User: Which surface does this 64-residue minibinder cover on its target, electron transfer flavoprotein subunit alpha from Syntrophomonas wolfei subsp. wolfei?

Target: MAGTWIFVEQRDGNIRKVTFEMLSEAKKFGDEVAAVVFGKGVEALAPEFAKYGADKVYVVEDDVFANYNTGAYVAQMVAMINEFKPNAVLFAHTFNGRDFASRLAQKLQLGLATDAIKVEVSAGKGVFTRAIYAGKALAKVEVAGEPVLGTIRPGVCEVGNTAGAGAVVKPAVAATAADVYQTVKSFVPTVSARPELTEADVVVSGGRGCKGPDGIKLVEQLADLLGAAVGGSRASIDSGWLGHELQVGQTGKVVNPNLYVAAGISGAIQHLAGMSSSKFIAAINTDTEAPIFNVSDFGVVADLFKVIPTLVSELKK

Starting binder: RKIFIETLEDAFLFLVDLAFAVFDEEEAVKILKKVYKKIQKNNKVKIRLFDKDGEEFDFEDDDE

Predicted starting complex, target first:
């Protein structure tokens, strides 16, 4: 019977409370609820998941899973999804959980709803509610797929007391050492380091409109808040505000992020050649006639010295 | 504290945050129409936005 899977995030046998929140919430969907745990010596945890609602506990033990690593975890989950065909797989919206969920969704070419404060799954569809605009508005994200994928904000579901059967299942280990090496090669270093420009999911770029290092600092502040790479137009490179390695354009780096934010960039053809394939393009520029607005999905005709600080302040709330 | 953009949907919702941070509600809705149409063409998810009173924002094009 297909059901809802809750991926268990554990470290040295310590289970995050959000696991029990999600198990308890999933019992309300009316289908079978399973806990999925990868690790080393983690089978002993299964009774705890059953106590909070797991009807099944999928236990996968191997040295490769001793610590979270994206490649091995995704490879293992793909194999299990193909074999057992769950209706939904839910992750805690944590540093590791969002990375795991997003990489899994990309690998399977499935939709993903993130950071939900409410979730309802039935009949191969999920409706995930997410707070936006500092809680002043709501987004309802409807995901259909085999399986439905989503991440749940810790602390938003109540821990219940309805036990499940807790049947232990031990799938074959599908991940290999090669999967771990691939993950290590692609791992972005510490929080203090920005992503590589050509590999980044988000790029925030500054141009002539930054008017000097102070405008570039605003670009950098926004980029660091978003976990983004920093880029620049030729004008910002030629002015000495940014190093040549950060130039975006025909003669610089070519980028294809999910989001490109162009701050104070006019959109010369050479620059557009480096970024116009970006999935979403947002532009902040004082010139209503700037060519960047012709390629932008979202255009703000305003002073970046007002927009960026306001945005950063709102996002930190 | 960092805000992570992992998916195309996260990028869209960031643009929603940007619009509401900079513009009043009416202007924010107008500016978001193009990106809203773009994300709705993605058949993997459907996104609907609601105000604090539970009323859905209207992103249909005017006859402009």
């Amino acid at each position: 019977m297909a059901g809802t899977w809750i991926f268990v995030e554990q470290r040295d046998g310590n289970i995050r409370k959000v696991t029990f929140e999600m198990l308890s919430e999933a019992k309300k969907f009316g289908d079978e609820v399973a806990a999925v745990v990868f690790g080393k010596g983690v089978e002993a945890l299964a009774p705890e998941f059953a106590k909070y609602g797991a009807d099944k506990v999928y236990v996968v033990e191997d040295d490769v899973f001793a610590n979270y690593n994206t490649g091995a975890y995704v490879a293992q989950m793909v194999a299990m999804i193909n074999e057992f065909k769950p209706n939904a797989v839910l992750f805690a919206h944590t540093f590791n959980g969002r990375d795991f969920a997003s990489r899994l969704a990309q690998k399977l070419q499935l939709g993903l709803a993130t950071d939900a404060i409410k979730v309802e799954v039935s009949a191969g569809k999920g409706v995930f509610t997410r707070a936006i605009y500092a809680g002043k508005a709501l987004a309802k994200v409807e995901v259909a797929g085999e399986p439905v994928l989503g991440t749940i904000r810790p602390g938003v579901c109540e821990v219940g007391n309805t036990a499940g059967a807790g049947a232990v299942v031990k799938p074959a280990v599908a991940a290999t050492a090669a999967d771990v090496y691939q993950t290590v090669k692609s791992f972005v270093p510490t929080v203090s380091a920005r992503p590589e420009l050509t590999e980044a999911d988000v790029v925030v770029s500054g141009g002539r409109g930054c008017k000097g290092p102070d405008g570039i600092k605003l670009v950098e502040q926004l980029a660091d808040l978003l976990g983004a790479a920093v880029g620049g137009s030729r004008a910002s490179i030629d002015s000495g505000w940014l190093g040549h390695e950060l130039q975006v354009g025909q003669t610089g780096k070519v980028v294809n992020p999910n989001l490109y934010v162009a701050a104070g960039i006019s959109g010369a053809i050479q620059h557009l050649a480096g970024m116009s394939s970006s999935k979403f393009i947002a532009a902040i520029n004082t010139d209503t006639e700037a060519p960047i607005f012709n390629v932008s999905d979202f255009g703000v005709v305003a002073d970046l010295f007002k927009v960026i600080p306001t945005l950063v302040s709102e996002l930190k709330k | 504290r960092k805000i992570f953009i992992e998916t195309l949907e996260d990028a869209f919702l960031f643009l929603v945050d940007l619009a509401f941070a900079v513009f009043d509600e009416e202007e924010a809705v107008k500016i978001l129409k193009k990106v809203y149409k773009k994300i709705q063409k993605n058949n993997k998810v459907k996104i609907r936005l609601f105000d604090k009173d539970g009323e859905e924002f209207d992103f249909e094009d005017d006859d402009e």

Reply: Its helices cover a hydrophobic patch around the target's Phe280 and Phe298, its strand pairs with the target's backbone from Leu138 to Glu142, and its opening loop lies by the target's Arg98. All structures and binding effects here are computed predictions, not experimental findings.

User: What does isoleucine in place of the binder's Phe12 do?

Reply: Predicted affinity decreases. Phe12, in the first helix, rests against the target's Phe280, and the candidate has no reliable pose. Isoleucine may be a poor substitute for ring-to-ring packing.

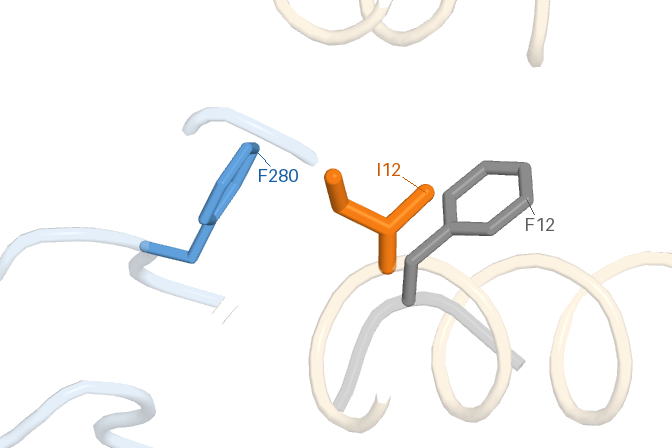
Isoleucine in place of Phe12 beside target Phe280, with the old side chain gray, the new one orange and the target blue. These views use one predicted model apiece and draw its polar contacts as dashes; the text counts only contacts that most of the models share.

User: And isoleucine in place of Val22, with glutamine in place of Leu49?

Reply: This candidate is a far poorer predicted binder. Val22 in the first helix touches target Val307, and Leu49 in the strand touches target Ala139. Polar glutamine may suit that spot badly, but the new pose is uncertain and neither replacement is tested alone.

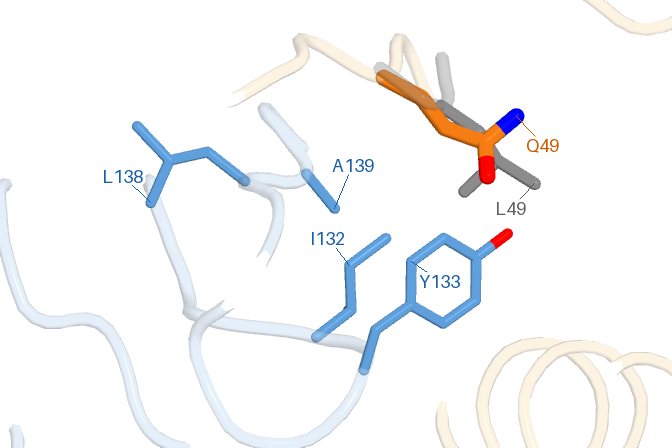
Glutamine in place of Leu49, near target Ile132, Tyr133, Leu138 and Ala139.

User: What about aspartate in place of Glu6?

Reply: Predicted affinity increases, making this the best design so far. The loop residue keeps its salt bridge to target Arg98 and now also packs against it, though a hydrogen bond to target Ser102 goes. In this candidate, the shorter side chain no longer sits near the target's Asp99 and Asp201, which may ease repulsion.

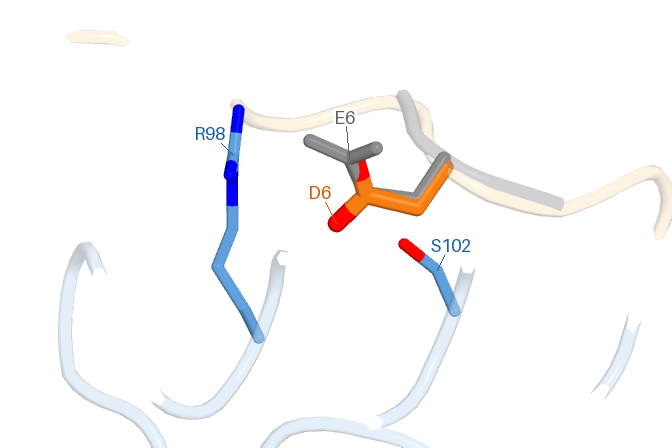
Aspartate in place of Glu6, with target Arg98 and Ser102.

User: Glutamate in place of Arg48, plus methionine in place of Phe57?

Reply: The predicted effect is negative. Strand position 48 keeps its backbone hydrogen bond to target Lys140, and loop position 57 still only grazes target Ala137. The binder's Asp6 loses its packing against target Arg98, but the local contacts offer little explanation.

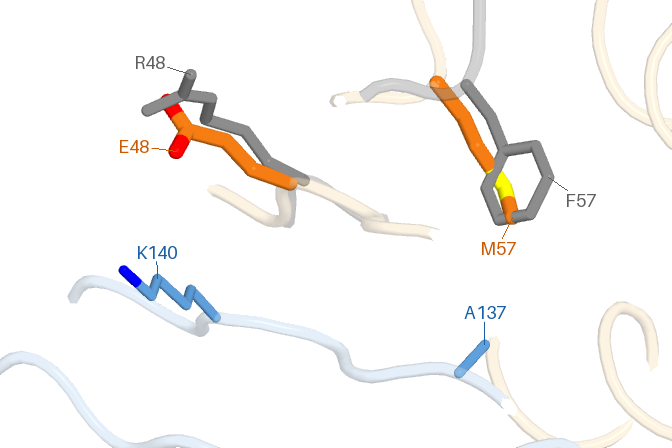
Glutamate in place of Arg48 and methionine in place of Phe57, with target Ala137 and Lys140.

User: How about leucine in place of Ile3 and lysine in place of Leu15?

Reply: Predicted affinity decreases sharply, and no dependable pose emerges. Loop residue Ile3 meets the target's Leu225, Leu226 and Leu315, while helical Leu15 nestles among its Leu259, Phe280 and Phe298. Burying a charge there is a plausible cause, though the replacements cannot be separated.

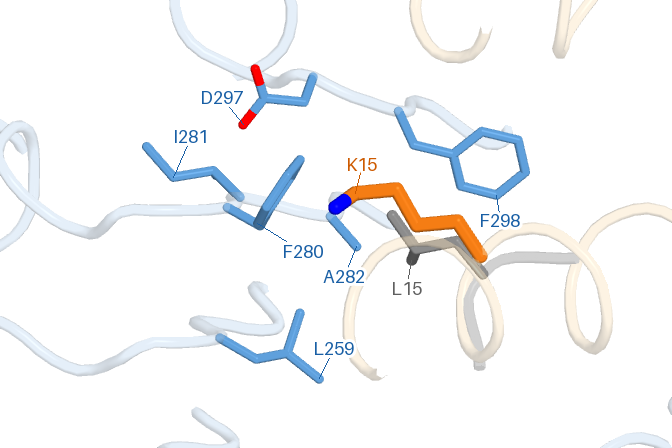
Lysine in place of Leu15, with target residues including Leu259, Phe280 and Phe298.

User: Isoleucine in place of Val35?

Reply: It is predicted to be harmful. This second-helix position still touches the target's Phe280 and Asp297 and adds Phe298, but the binder's Lys34 loses its hydrogen bond to the backbone of target Ser296. The extra bulk may nudge the helix.

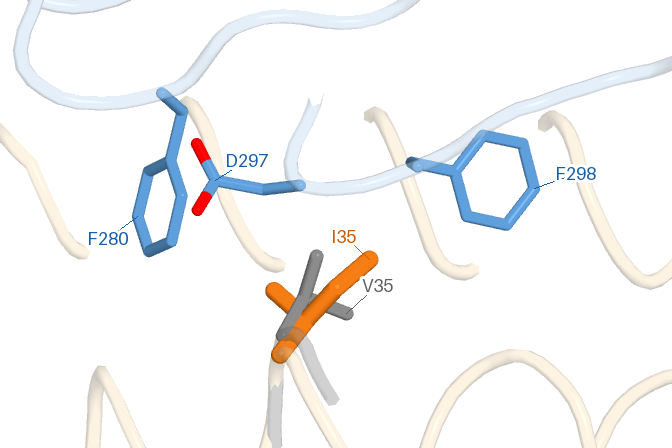
Isoleucine in place of Val35, with target Phe280, Asp297 and Phe298.

User: What happens with tryptophan in place of Asp6?

Reply: The predicted effect is strongly negative. Aspartate pairs with target Arg98 and touches target Ser102, whereas this candidate cannot be placed with confidence. A large neutral ring cannot form that salt bridge and may crowd the site.

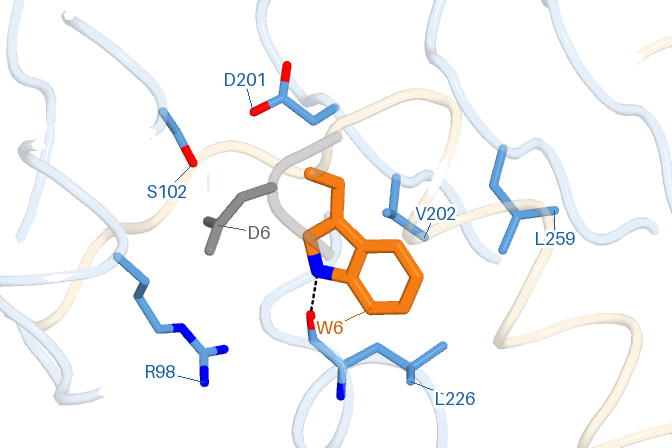
Tryptophan in place of Asp6, with target residues including Arg98, Ser102 and Asp201.

User: And tyrosine in place of Phe20?

Reply: That gives a much poorer predicted binder. This first-helix residue still lies against target Tyr133 but loses its backbone hydrogen bond to it. The binder's Phe4, Phe12 and Leu15 also part from target Phe95, Phe280 and Leu259, respectively, suggesting that the added hydroxyl shifts the wider fit.

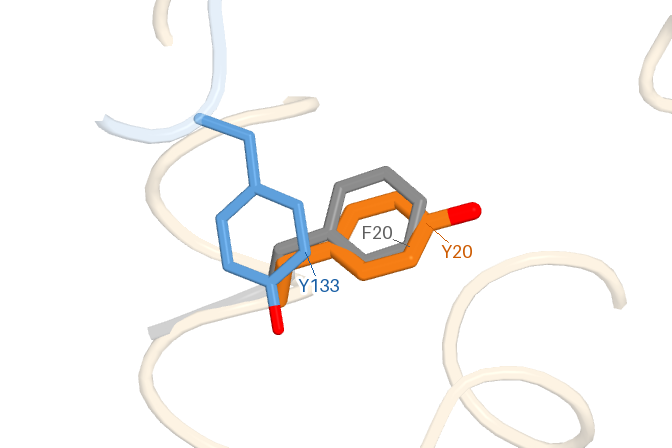
Tyrosine in place of Phe20, beside target Tyr133.

User: Tryptophan in place of Phe4, together with proline in place of Leu8?

Reply: Predicted affinity increases greatly, and both are carried forward. In the loop, Trp4 keeps the target's Phe95 and Arg98 and extends to its His93 and Thr94. Pro8 adds target Asn258 to its contacts with target Lys279 and Phe280, and the binder's Asp6 gains a backbone hydrogen bond to that asparagine, although some contacts elsewhere go. The broader ring may cover more surface, and proline often suits a helix's start, so either could contribute.

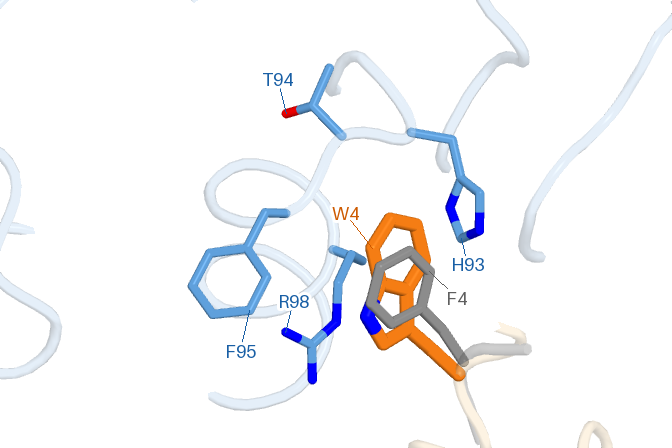
Tryptophan in place of Phe4, with target His93, Thr94, Phe95 and Arg98.

User: What about valine in place of Ile3 and phenylalanine in place of Leu49?

Reply: Together they are predicted to be very harmful. Valine keeps target Leu226 but loses target Leu315, while phenylalanine touches target Ile132 as well as Ala139. Lost reach in the loop or crowding at the strand could be responsible.

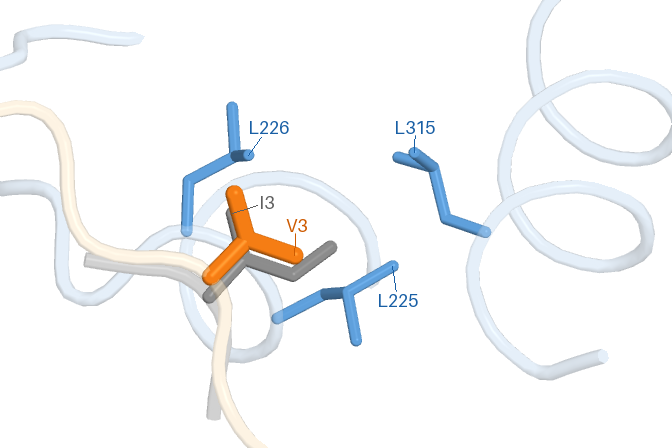
Valine in place of Ile3, with target Leu225, Leu226 and Leu315.

User: Tyrosine in place of Trp4?

Reply: Predicted affinity decreases. Tyrosine holds on to the target's Arg98 but gives up its His93, Thr94 and Phe95, supporting the idea that tryptophan's larger surface matters here.

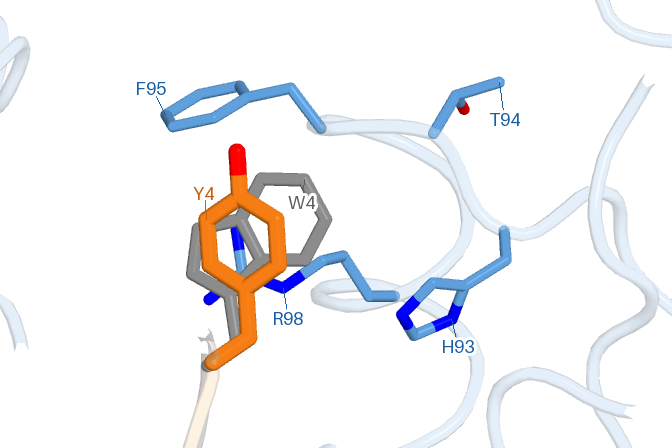
Tyrosine in place of Trp4, with target His93, Thr94, Phe95 and Arg98.

User: How does phenylalanine in place of Leu13 fare?

Reply: This candidate is a better predicted binder and becomes the best design so far. From the first helix, leucine touches only the target's Arg130, whereas the ring also reaches its Ile132, Ala139 and Val141, probably filling space over those strands. The binder's Val16 and Leu49 now meet target Ile132 too.

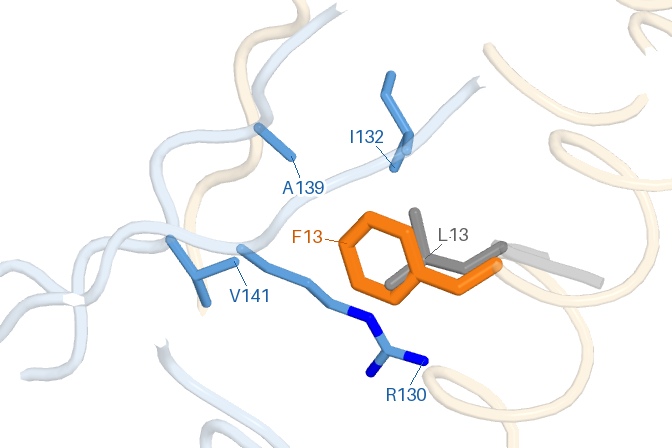
Phenylalanine in place of Leu13, with target Arg130, Ile132, Ala139 and Val141.

User: And threonine in place of Asn43?

Reply: It is predicted to be harmless, with no clear gain, so Asn43 stays. Neither side chain makes lasting contact with the target from this loop, which may explain why.

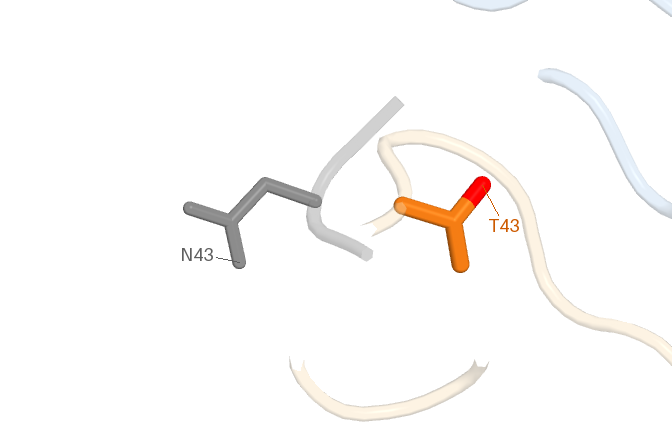
Threonine in place of Asn43, with the old binder laid onto the new pose and no target residue close enough to draw.

User: Glycine in place of Phe12, with aspartate in place of Ala19?

Reply: Predicted affinity decreases steeply. Glycine hardly reaches target Phe280, and aspartate puts a charge against target Phe298, where alanine offers a methyl group. Both could also destabilize the first helix, and their shares are unknown.

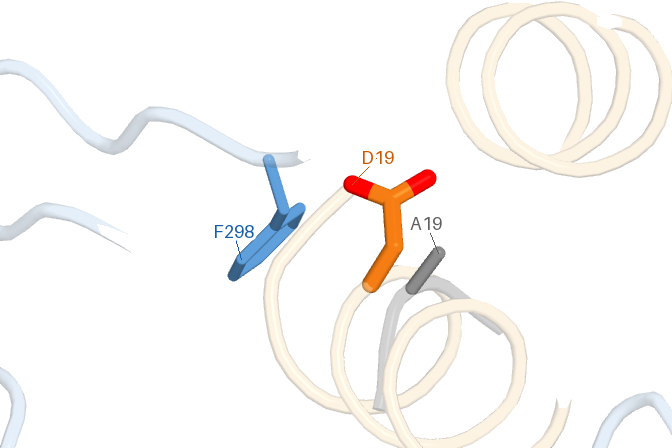
Aspartate in place of Ala19, beside target Phe298.

User: What of leucine in place of Asp10 and methionine in place of Arg48?

Reply: The predicted effect is strongly negative. In the first helix, leucine touches target Thr114 but forfeits aspartate's hydrogen bond to it and the salt bridge to target Arg130. Methionine keeps the backbone bond to target Lys140 and adds contact with target Glu142. The binder's Asp6 also loses its salt bridge, so missing polar interactions are a likely, though unisolated, cause.

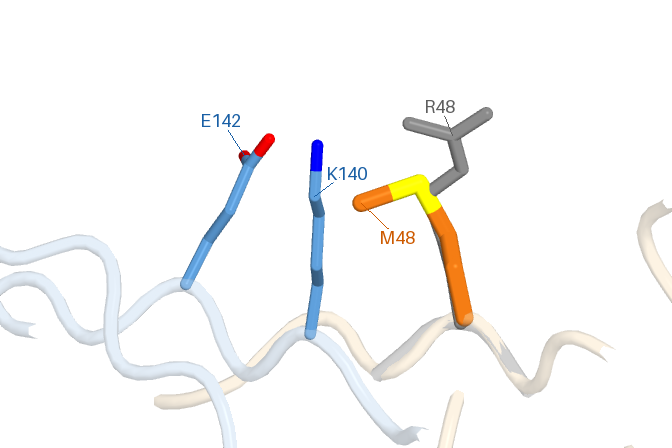
Methionine in place of Arg48, with target Lys140 and Glu142.

User: And lysine in place of both Leu18 and Leu49?

Reply: This is a far poorer predicted binder, with no trustworthy pose. Helical Leu18 lies against the target's Phe298 and Leu311, and Leu49 against its Ile132 and Ala139. Charges probably suit these hydrophobic sites badly, although either replacement could dominate.

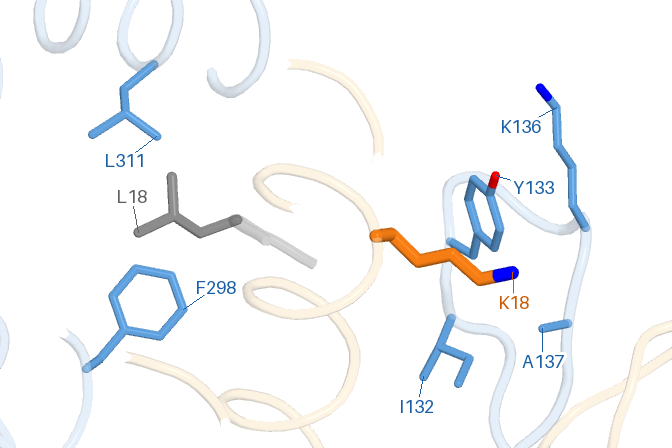
Lysine in place of Leu18, laid onto the earlier design's pose, with target residues including Phe298 and Leu311.

User: Which design comes out best overall?

Reply: The one carrying Trp4, Asp6, Pro8 and Phe13, a far better predicted binder than the start, with a confidently modelled interface.

Its sequence: RKIWIDTPEDAFFFLVDLAFAVFDEEEAVKILKKVYKKIQKNNKVKIRLFDKDGEEFDFEDDDE

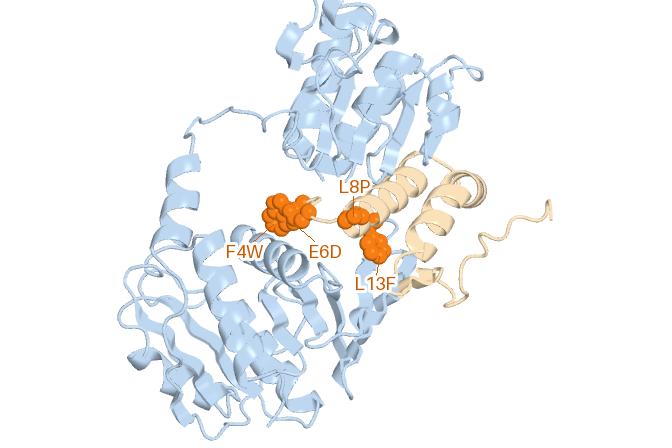
The whole final complex, with the target pale blue, the binder pale orange and side chains that differ from the start as orange spheres.

User: So what does this target want from a binder?

Reply: The predictions favor broad aromatic side chains: tryptophan at binder position 4, by target Phe95, and phenylalanine at 12, 13 and 20, against target Phe280, Ile132 and Tyr133, respectively. They also favor a short acid at 6, facing target Arg98, and valine at 35. Paired replacements suggest, less firmly, keeping Ile3, Pro8, the salt-bridging Asp10 and nonpolar residues at 15, 18, 19 and 49.

They argue against putting charges on the hydrophobic patches, sacrificing the salt bridges, or assuming that a small addition, such as a hydroxyl at 20 or a methyl at 35, comes free.